The binder covers a largely hydrophobic surface on a GntR family transcriptional regulator from Clostridium, formed by the start of the chain, nearby loops and parts of its helices. The binder is a nanobody of 112 residues, numbered sequentially rather than by an antibody scheme, and its three variable loops are called CDR1, CDR2 and CDR3.

Target sequence: MLRVDPRSSTPIYKQIEFRIKELILKGALKSGEKLPSVREMAVLLTINPNTISKAYGNLEREGIIETLRGKGTFITANYKGSVDEKKMEYIREVLKTIILEASYSGIDKEEFINIVKQIFSEIRSEKV

Starting nanobody: EVQLVESGGGLVQAGGSLRLSCVASGILVSLNIMAWYRQPPGNERDWVATINGDKLLYADSVKGRFTVSRDNAKNTLYLQMNSLEPEDTATYYCWDVSNWIWGQGTLVTVSS

All structures and outcomes here are computed predictions, and none has been tested by experiment. Each variant is made from the best design so far and compared with it.

## Variant 1: positions 55 and 99

Q: Binder Lys55 in CDR2 rests against target Thr46, while Asn99 in CDR3 grazes target Met1, Leu23 and Ala28. What happens with Lys55 to Asp and Asn99 to Ser together?

A: Predicted affinity decreases, and the starting design stays. No reliable binding arrangement emerges, so the effects of reversing one charge and shortening a polar side chain cannot be separated.

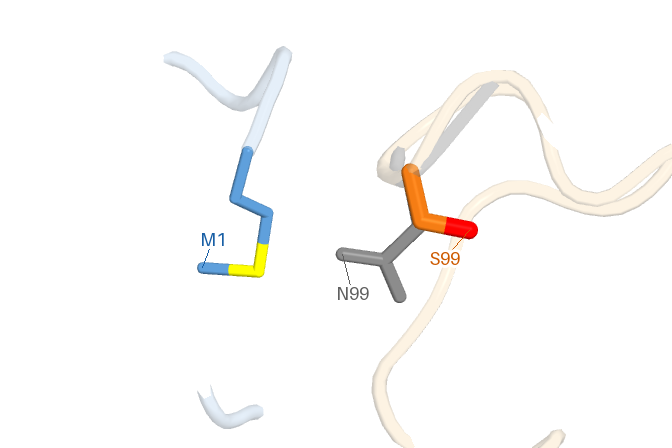
Asn99 to Ser is shown near target Met1, with the old side chain gray, the new one orange and target residues blue. Here and below, any dashes link polar atoms that lie close in one sampled model; the discussion ignores those that don't recur across predictions.

## Variant 2: position 33

Q: Binder Ile33 in CDR1 lies against target Leu45. How does Ile33 to Arg fare?

A: It is predicted to be very damaging, and Ile33 is kept. The variant cannot be placed on the target with confidence. A long, charged side chain is probably a poor partner for leucine.

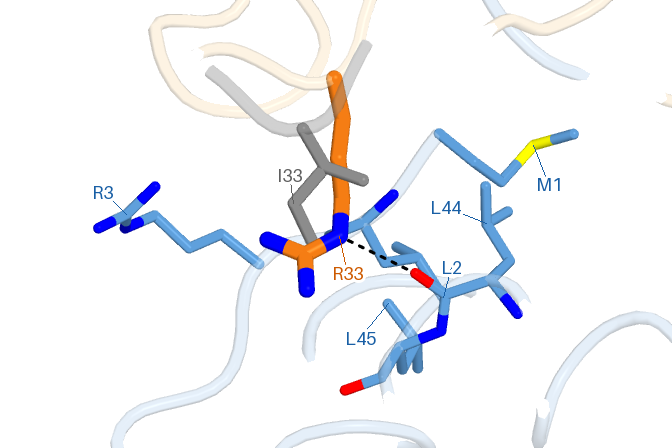
Ile33 to Arg is shown with target Met1, Leu2, Arg3, Leu44 and Leu45.

## Variant 3: position 100

Q: Binder Trp100 in CDR3 nestles among target Leu2, Leu23, Ala28, Leu29, Leu35, Pro36 and Met41, and hydrogen bonds to Glu33. What does Trp100 to Arg do?

A: Predicted affinity decreases sharply, so Trp100 stays. The complex has no dependable geometry. Arginine could in principle pair with Glu33, but burying its charge in this greasy pocket likely costs too much.

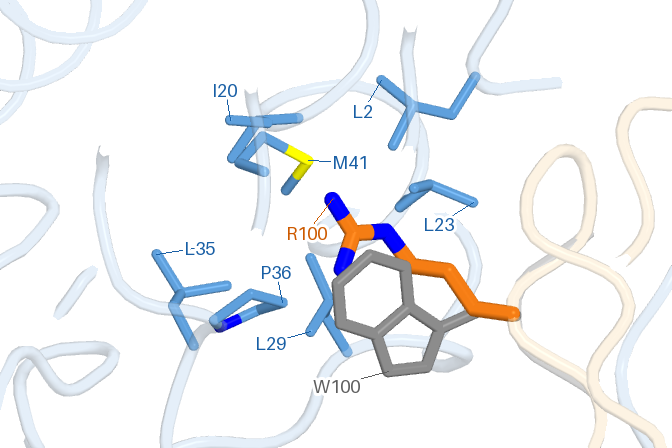
Trp100 to Arg is laid onto the earlier design's pose, with target Leu2, Leu23, Leu29, Leu35, Pro36 and Met41.

## Variant 4: position 98

Q: Binder Ser98 in CDR3 touches target Met1, and its backbone hydrogen bonds to the backbone of Leu2. What follows from Ser98 to Arg?

A: The variant ranks far lower and is dropped. Its placement on the target is uncertain. Arginine may be too bulky here, or its charge may be repelled by nearby target Arg3.

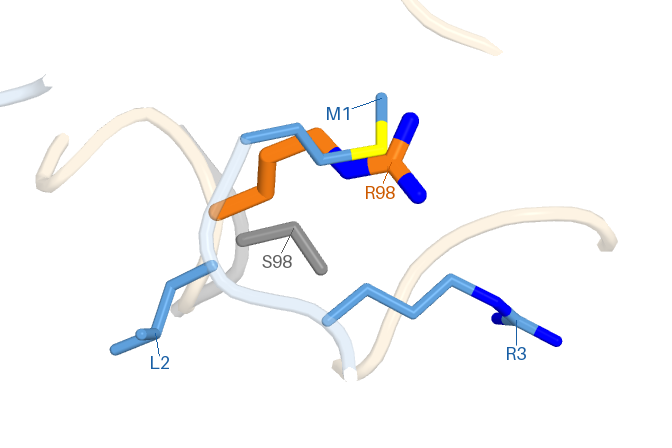
Ser98 to Arg is laid onto the earlier design's pose, beside target Met1, Leu2 and Arg3.

## Variant 5: position 100

Q: Binder Trp100 occupies the hydrophobic pocket and bonds to target Glu33. How does Trp100 to Tyr compare?

A: It is far inferior by the score, leaving the starting design in place. No trustworthy complex is predicted. Tyrosine is also aromatic, but its single ring probably fills less of the pocket.

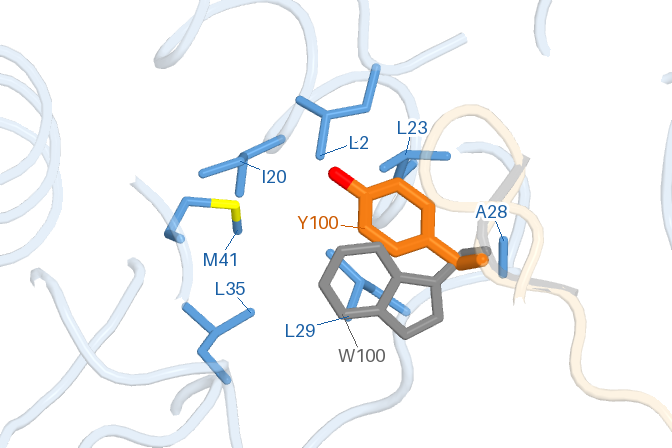
Trp100 to Tyr is laid onto the earlier design's pose, with target Leu2, Leu23, Ala28, Leu29, Leu35 and Met41.

## Variant 6: position 57

Q: Binder Leu57 in CDR2 sits against target Val43. What is the effect of Leu57 to Met?

A: The mutation is predicted to be tolerated, with no real gain, so Leu57 remains. Methionine makes the same contact with Val43, as suits a hydrophobic side chain of similar size.

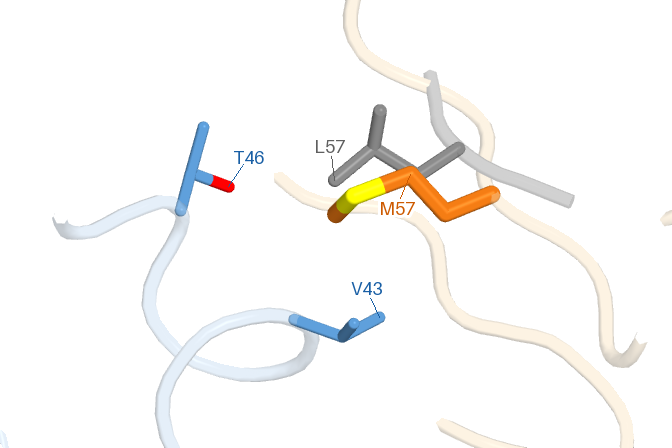
Leu57 to Met is shown with target Val43 and Thr46.

## Variant 7: position 57

Q: With binder Leu57 still against target Val43, what does Leu57 to His do?

A: Predicted affinity increases, and this becomes the best design so far. His57 keeps the Val43 contact, while binder Asn32 gains a hydrogen bond to target Arg3. The compact, polar ring may let the nanobody settle differently, although the contact at position 57 does not itself explain the gain.

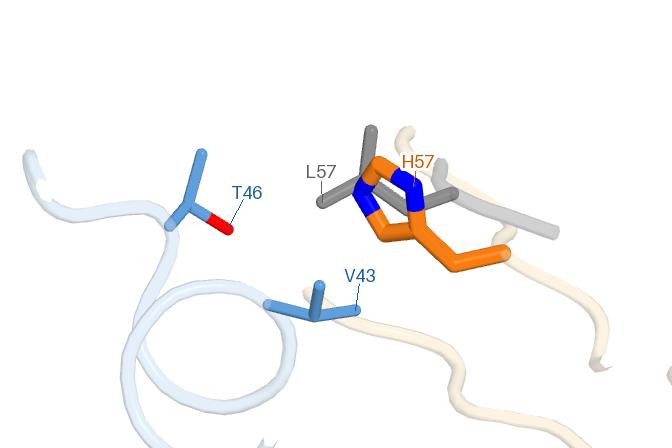
Leu57 to His is shown with target Val43 and Thr46.

## Variant 8: position 31

Q: Binder Leu31 in CDR1 hydrogen bonds through its backbone to target Arg3. How does Leu31 to Asn rank?

A: It ranks higher, and Asn31 is carried forward with His57. The backbone bond persists and no new contact accounts for the improvement. A polar side chain may simply suit this spot beside a charged residue better than leucine does.

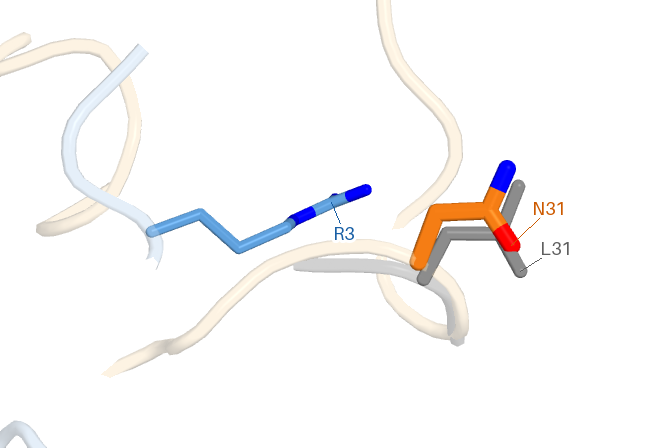
Leu31 to Asn is shown with target Arg3.

## Variant 9: position 100

Q: Binder Trp100 retains its pocket contacts and its bond to target Glu33. What comes of Trp100 to Ile?

A: This is expected to reduce affinity greatly, and it is not kept. The prediction settles on no convincing arrangement. Being hydrophobic seems insufficient, since isoleucine is much smaller than tryptophan and has no side-chain hydrogen bond donor.

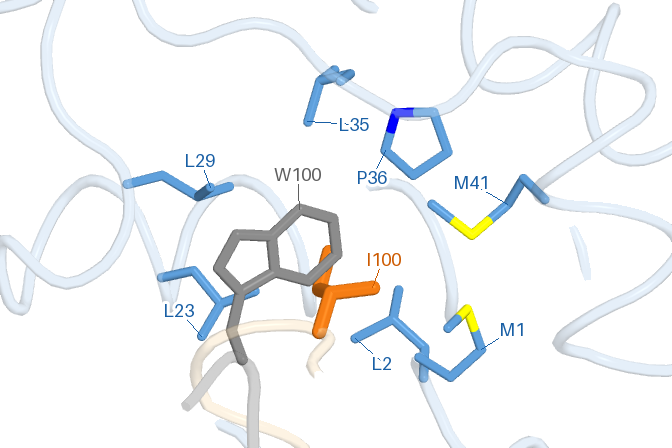
Trp100 to Ile is shown with target Met1, Leu2, Leu23, Leu29, Leu35, Pro36 and Met41.

## Variant 10: position 55

Q: In the best design so far, binder Lys55 only brushes target Thr46. What does Lys55 to Tyr do?

A: Predicted affinity is essentially unchanged, so Lys55 stays. The tyrosine lies more fully against Thr46, but that added contact evidently counts for little on its own.

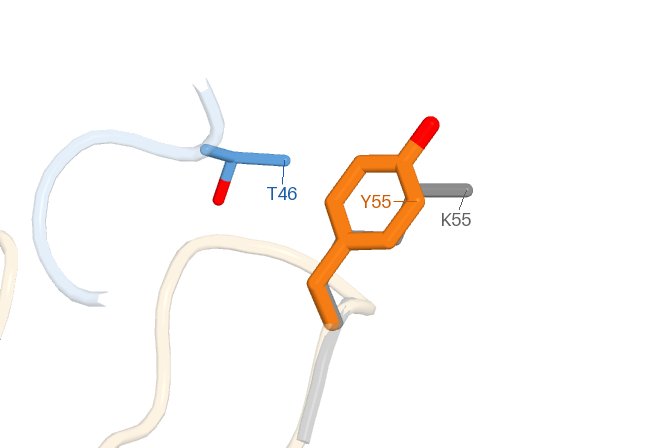
Lys55 to Tyr is shown with target Thr46.

## Variant 11: position 57

Q: Binder His57 leans on target Val43. How does His57 to Phe fare?

A: The variant is far inferior by the score, and His57 is retained. Phenylalanine still meets Val43, so the contacts leave the drop unexplained. Its larger, wholly nonpolar ring may fit less well than histidine or the more flexible leucine and methionine.

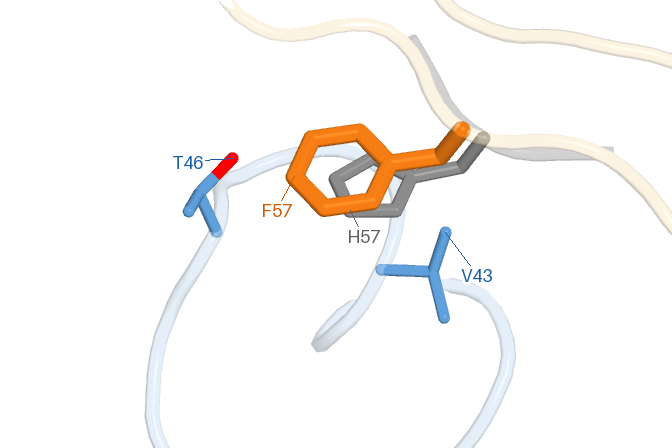
His57 to Phe is shown with target Val43 and Thr46.

## Variant 12: position 100

Q: Binder Trp100 spans the pocket and bonds to target Glu33. What does Trp100 to Tyr do with Asn31 and His57 present?

A: Predicted affinity decreases steeply, and Trp100 stays. Tyr100 reaches target Leu2, Leu23, Leu29, Leu35 and Pro36, but loses Ala28, Met41 and the Glu33 bond. Binder Lys55 moves closer to target Thr46, which apparently cannot offset a less well filled pocket.

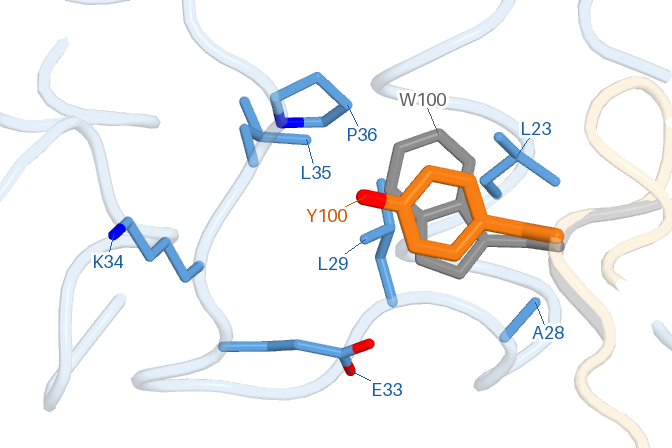
Trp100 to Tyr is shown with target Leu23, Ala28, Leu29, Glu33, Lys34, Leu35 and Pro36.

## Variant 13: positions 50 and 55

Q: In CDR2, binder Thr50 presses against target Leu44, and Lys55 skims Thr46. What happens with Thr50 to Ser and Lys55 to Tyr together?

A: The pair is predicted to be advantageous and gives the new best design so far. Ser50 makes only light contact with target Val43 and Leu44, while Tyr55 rests on Thr46. Tyr55 alone made no difference in the same background, which points to Ser50, by itself or in concert with Tyr55. Losing a methyl group may give the target's helix room to sit more comfortably.

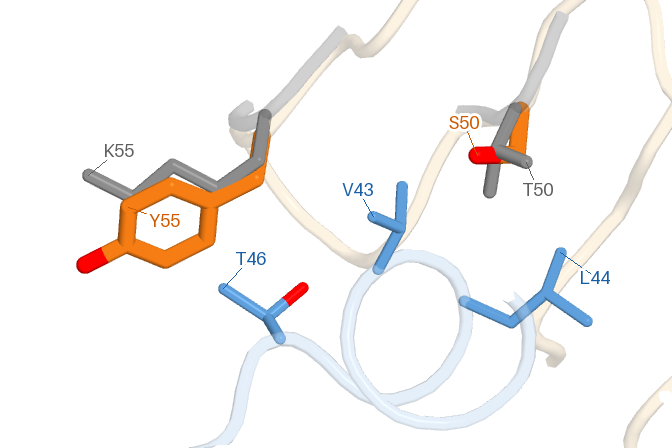
Thr50 to Ser and Lys55 to Tyr are shown with target Val43, Leu44 and Thr46.

## Variant 14: position 98

Q: Binder Ser98 contacts target Met1 and shares a backbone hydrogen bond with Leu2. What is the effect of Ser98 to Pro?

A: The variant ranks about level, so Ser98 remains. Proline keeps the backbone bond, necessarily through its carbonyl, and touches target Met1, Leu2 and Arg3. Binder Asn99 also settles against Met1. The compact ring seems to fit, although the extra contacts bring no predicted gain.

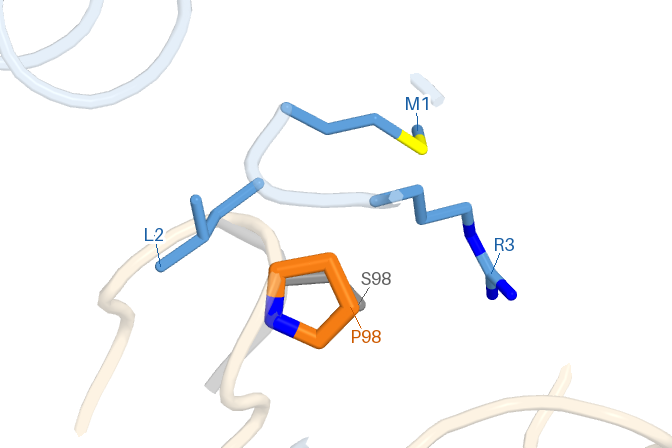
Ser98 to Pro is shown with target Met1, Leu2 and Arg3.

## Variant 15: position 100

Q: Binder Trp100 has the same pocket contacts and Glu33 bond as before. How does Trp100 to Tyr fare now that Ser50 and Tyr55 are present?

A: It ranks lower and is set aside. Tyr100 touches target Leu23, Leu29 and Leu35 and hydrogen bonds to the backbone of Lys34, while binder Tyr37 gains contact with target Glu40. Contacts with target Leu2, Ala28, Pro36 and Met41 are lost, along with the Glu33 bond, again suggesting that tyrosine is too small.

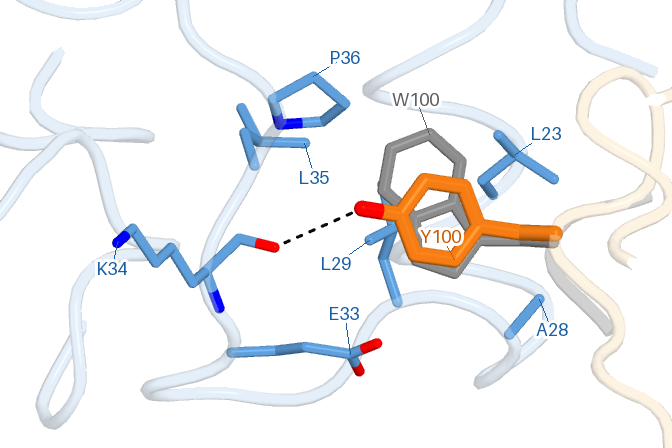
Trp100 to Tyr is shown with target Leu23, Ala28, Leu29, Glu33, Lys34, Leu35 and Pro36.

## Variant 16: positions 31 and 98

Q: Binder Asn31 now only grazes target Arg3, and Ser98 touches Met1 and bonds to the backbone of Leu2. What do Asn31 to Asp and Ser98 to Asp do together?

A: They are expected to reduce affinity, and neither is kept. Asp31 forms a backbone hydrogen bond to Arg3. Asp98 keeps the Leu2 bond and forms a salt bridge with Arg3, but loses the Met1 contact. The salt bridge may not repay the cost of taking charges out of water, though neither mutation can be singled out.

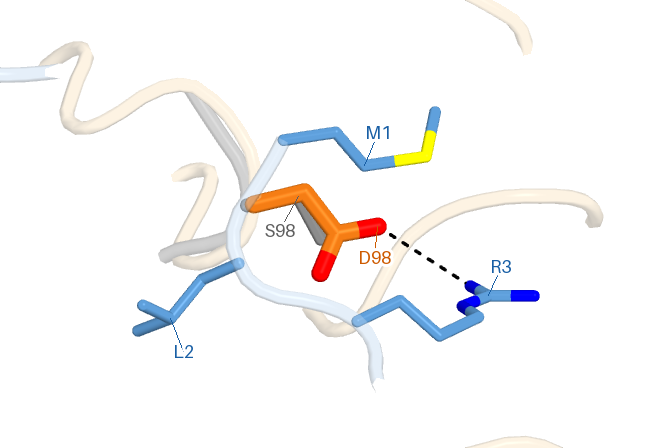
Ser98 to Asp is shown with target Met1, Leu2 and Arg3.

## The resulting design

The best design overall is variant 13, carrying Leu31 to Asn, Thr50 to Ser, Lys55 to Tyr and Leu57 to His. It ranks far higher than the starting nanobody, and its interface is predicted with moderate confidence.

Final sequence: EVQLVESGGGLVQAGGSLRLSCVASGILVSNNIMAWYRQPPGNERDWVASINGDYLHYADSVKGRFTVSRDNAKNTLYLQMNSLEPEDTATYYCWDVSNWIWGQGTLVTVSS

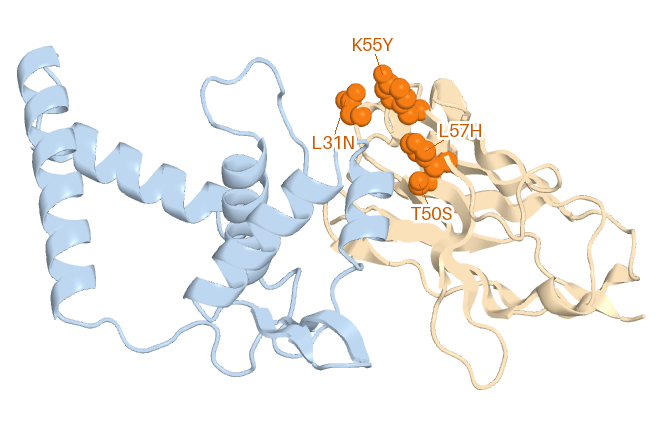
The final complex is shown with the target pale blue, the binder pale orange and the side chains that differ from the start as orange spheres.

## What this target wants from a binder

The predictions favor tryptophan at binder position 100, filling the hydrophobic pocket and bonding to target Glu33. They also favor a compact residue at 98, serine or proline, that pairs its backbone with target Leu2.

Along the target's helix, hydrophobic side chains carry the modelled interface: binder Ile33 on Leu45, Trp47 on Val43, and Trp95 and Val97 on Leu44. Binder Glu44 adds a salt bridge to target Lys34, and Asn52 hydrogen bonds to target Thr46 and the backbone of Leu45. Of these binder residues, only Ile33 was varied. Around this core, the predictions prefer histidine at 57, asparagine at 31, and serine at 50 together with tyrosine at 55.

They argue against arginine, tyrosine or isoleucine at 100, arginine at 33 or 98, phenylalanine at 57, and the pairs Asp55 with Ser99 and Asp31 with Asp98. An added contact, even a salt bridge, does not by itself mean higher predicted affinity.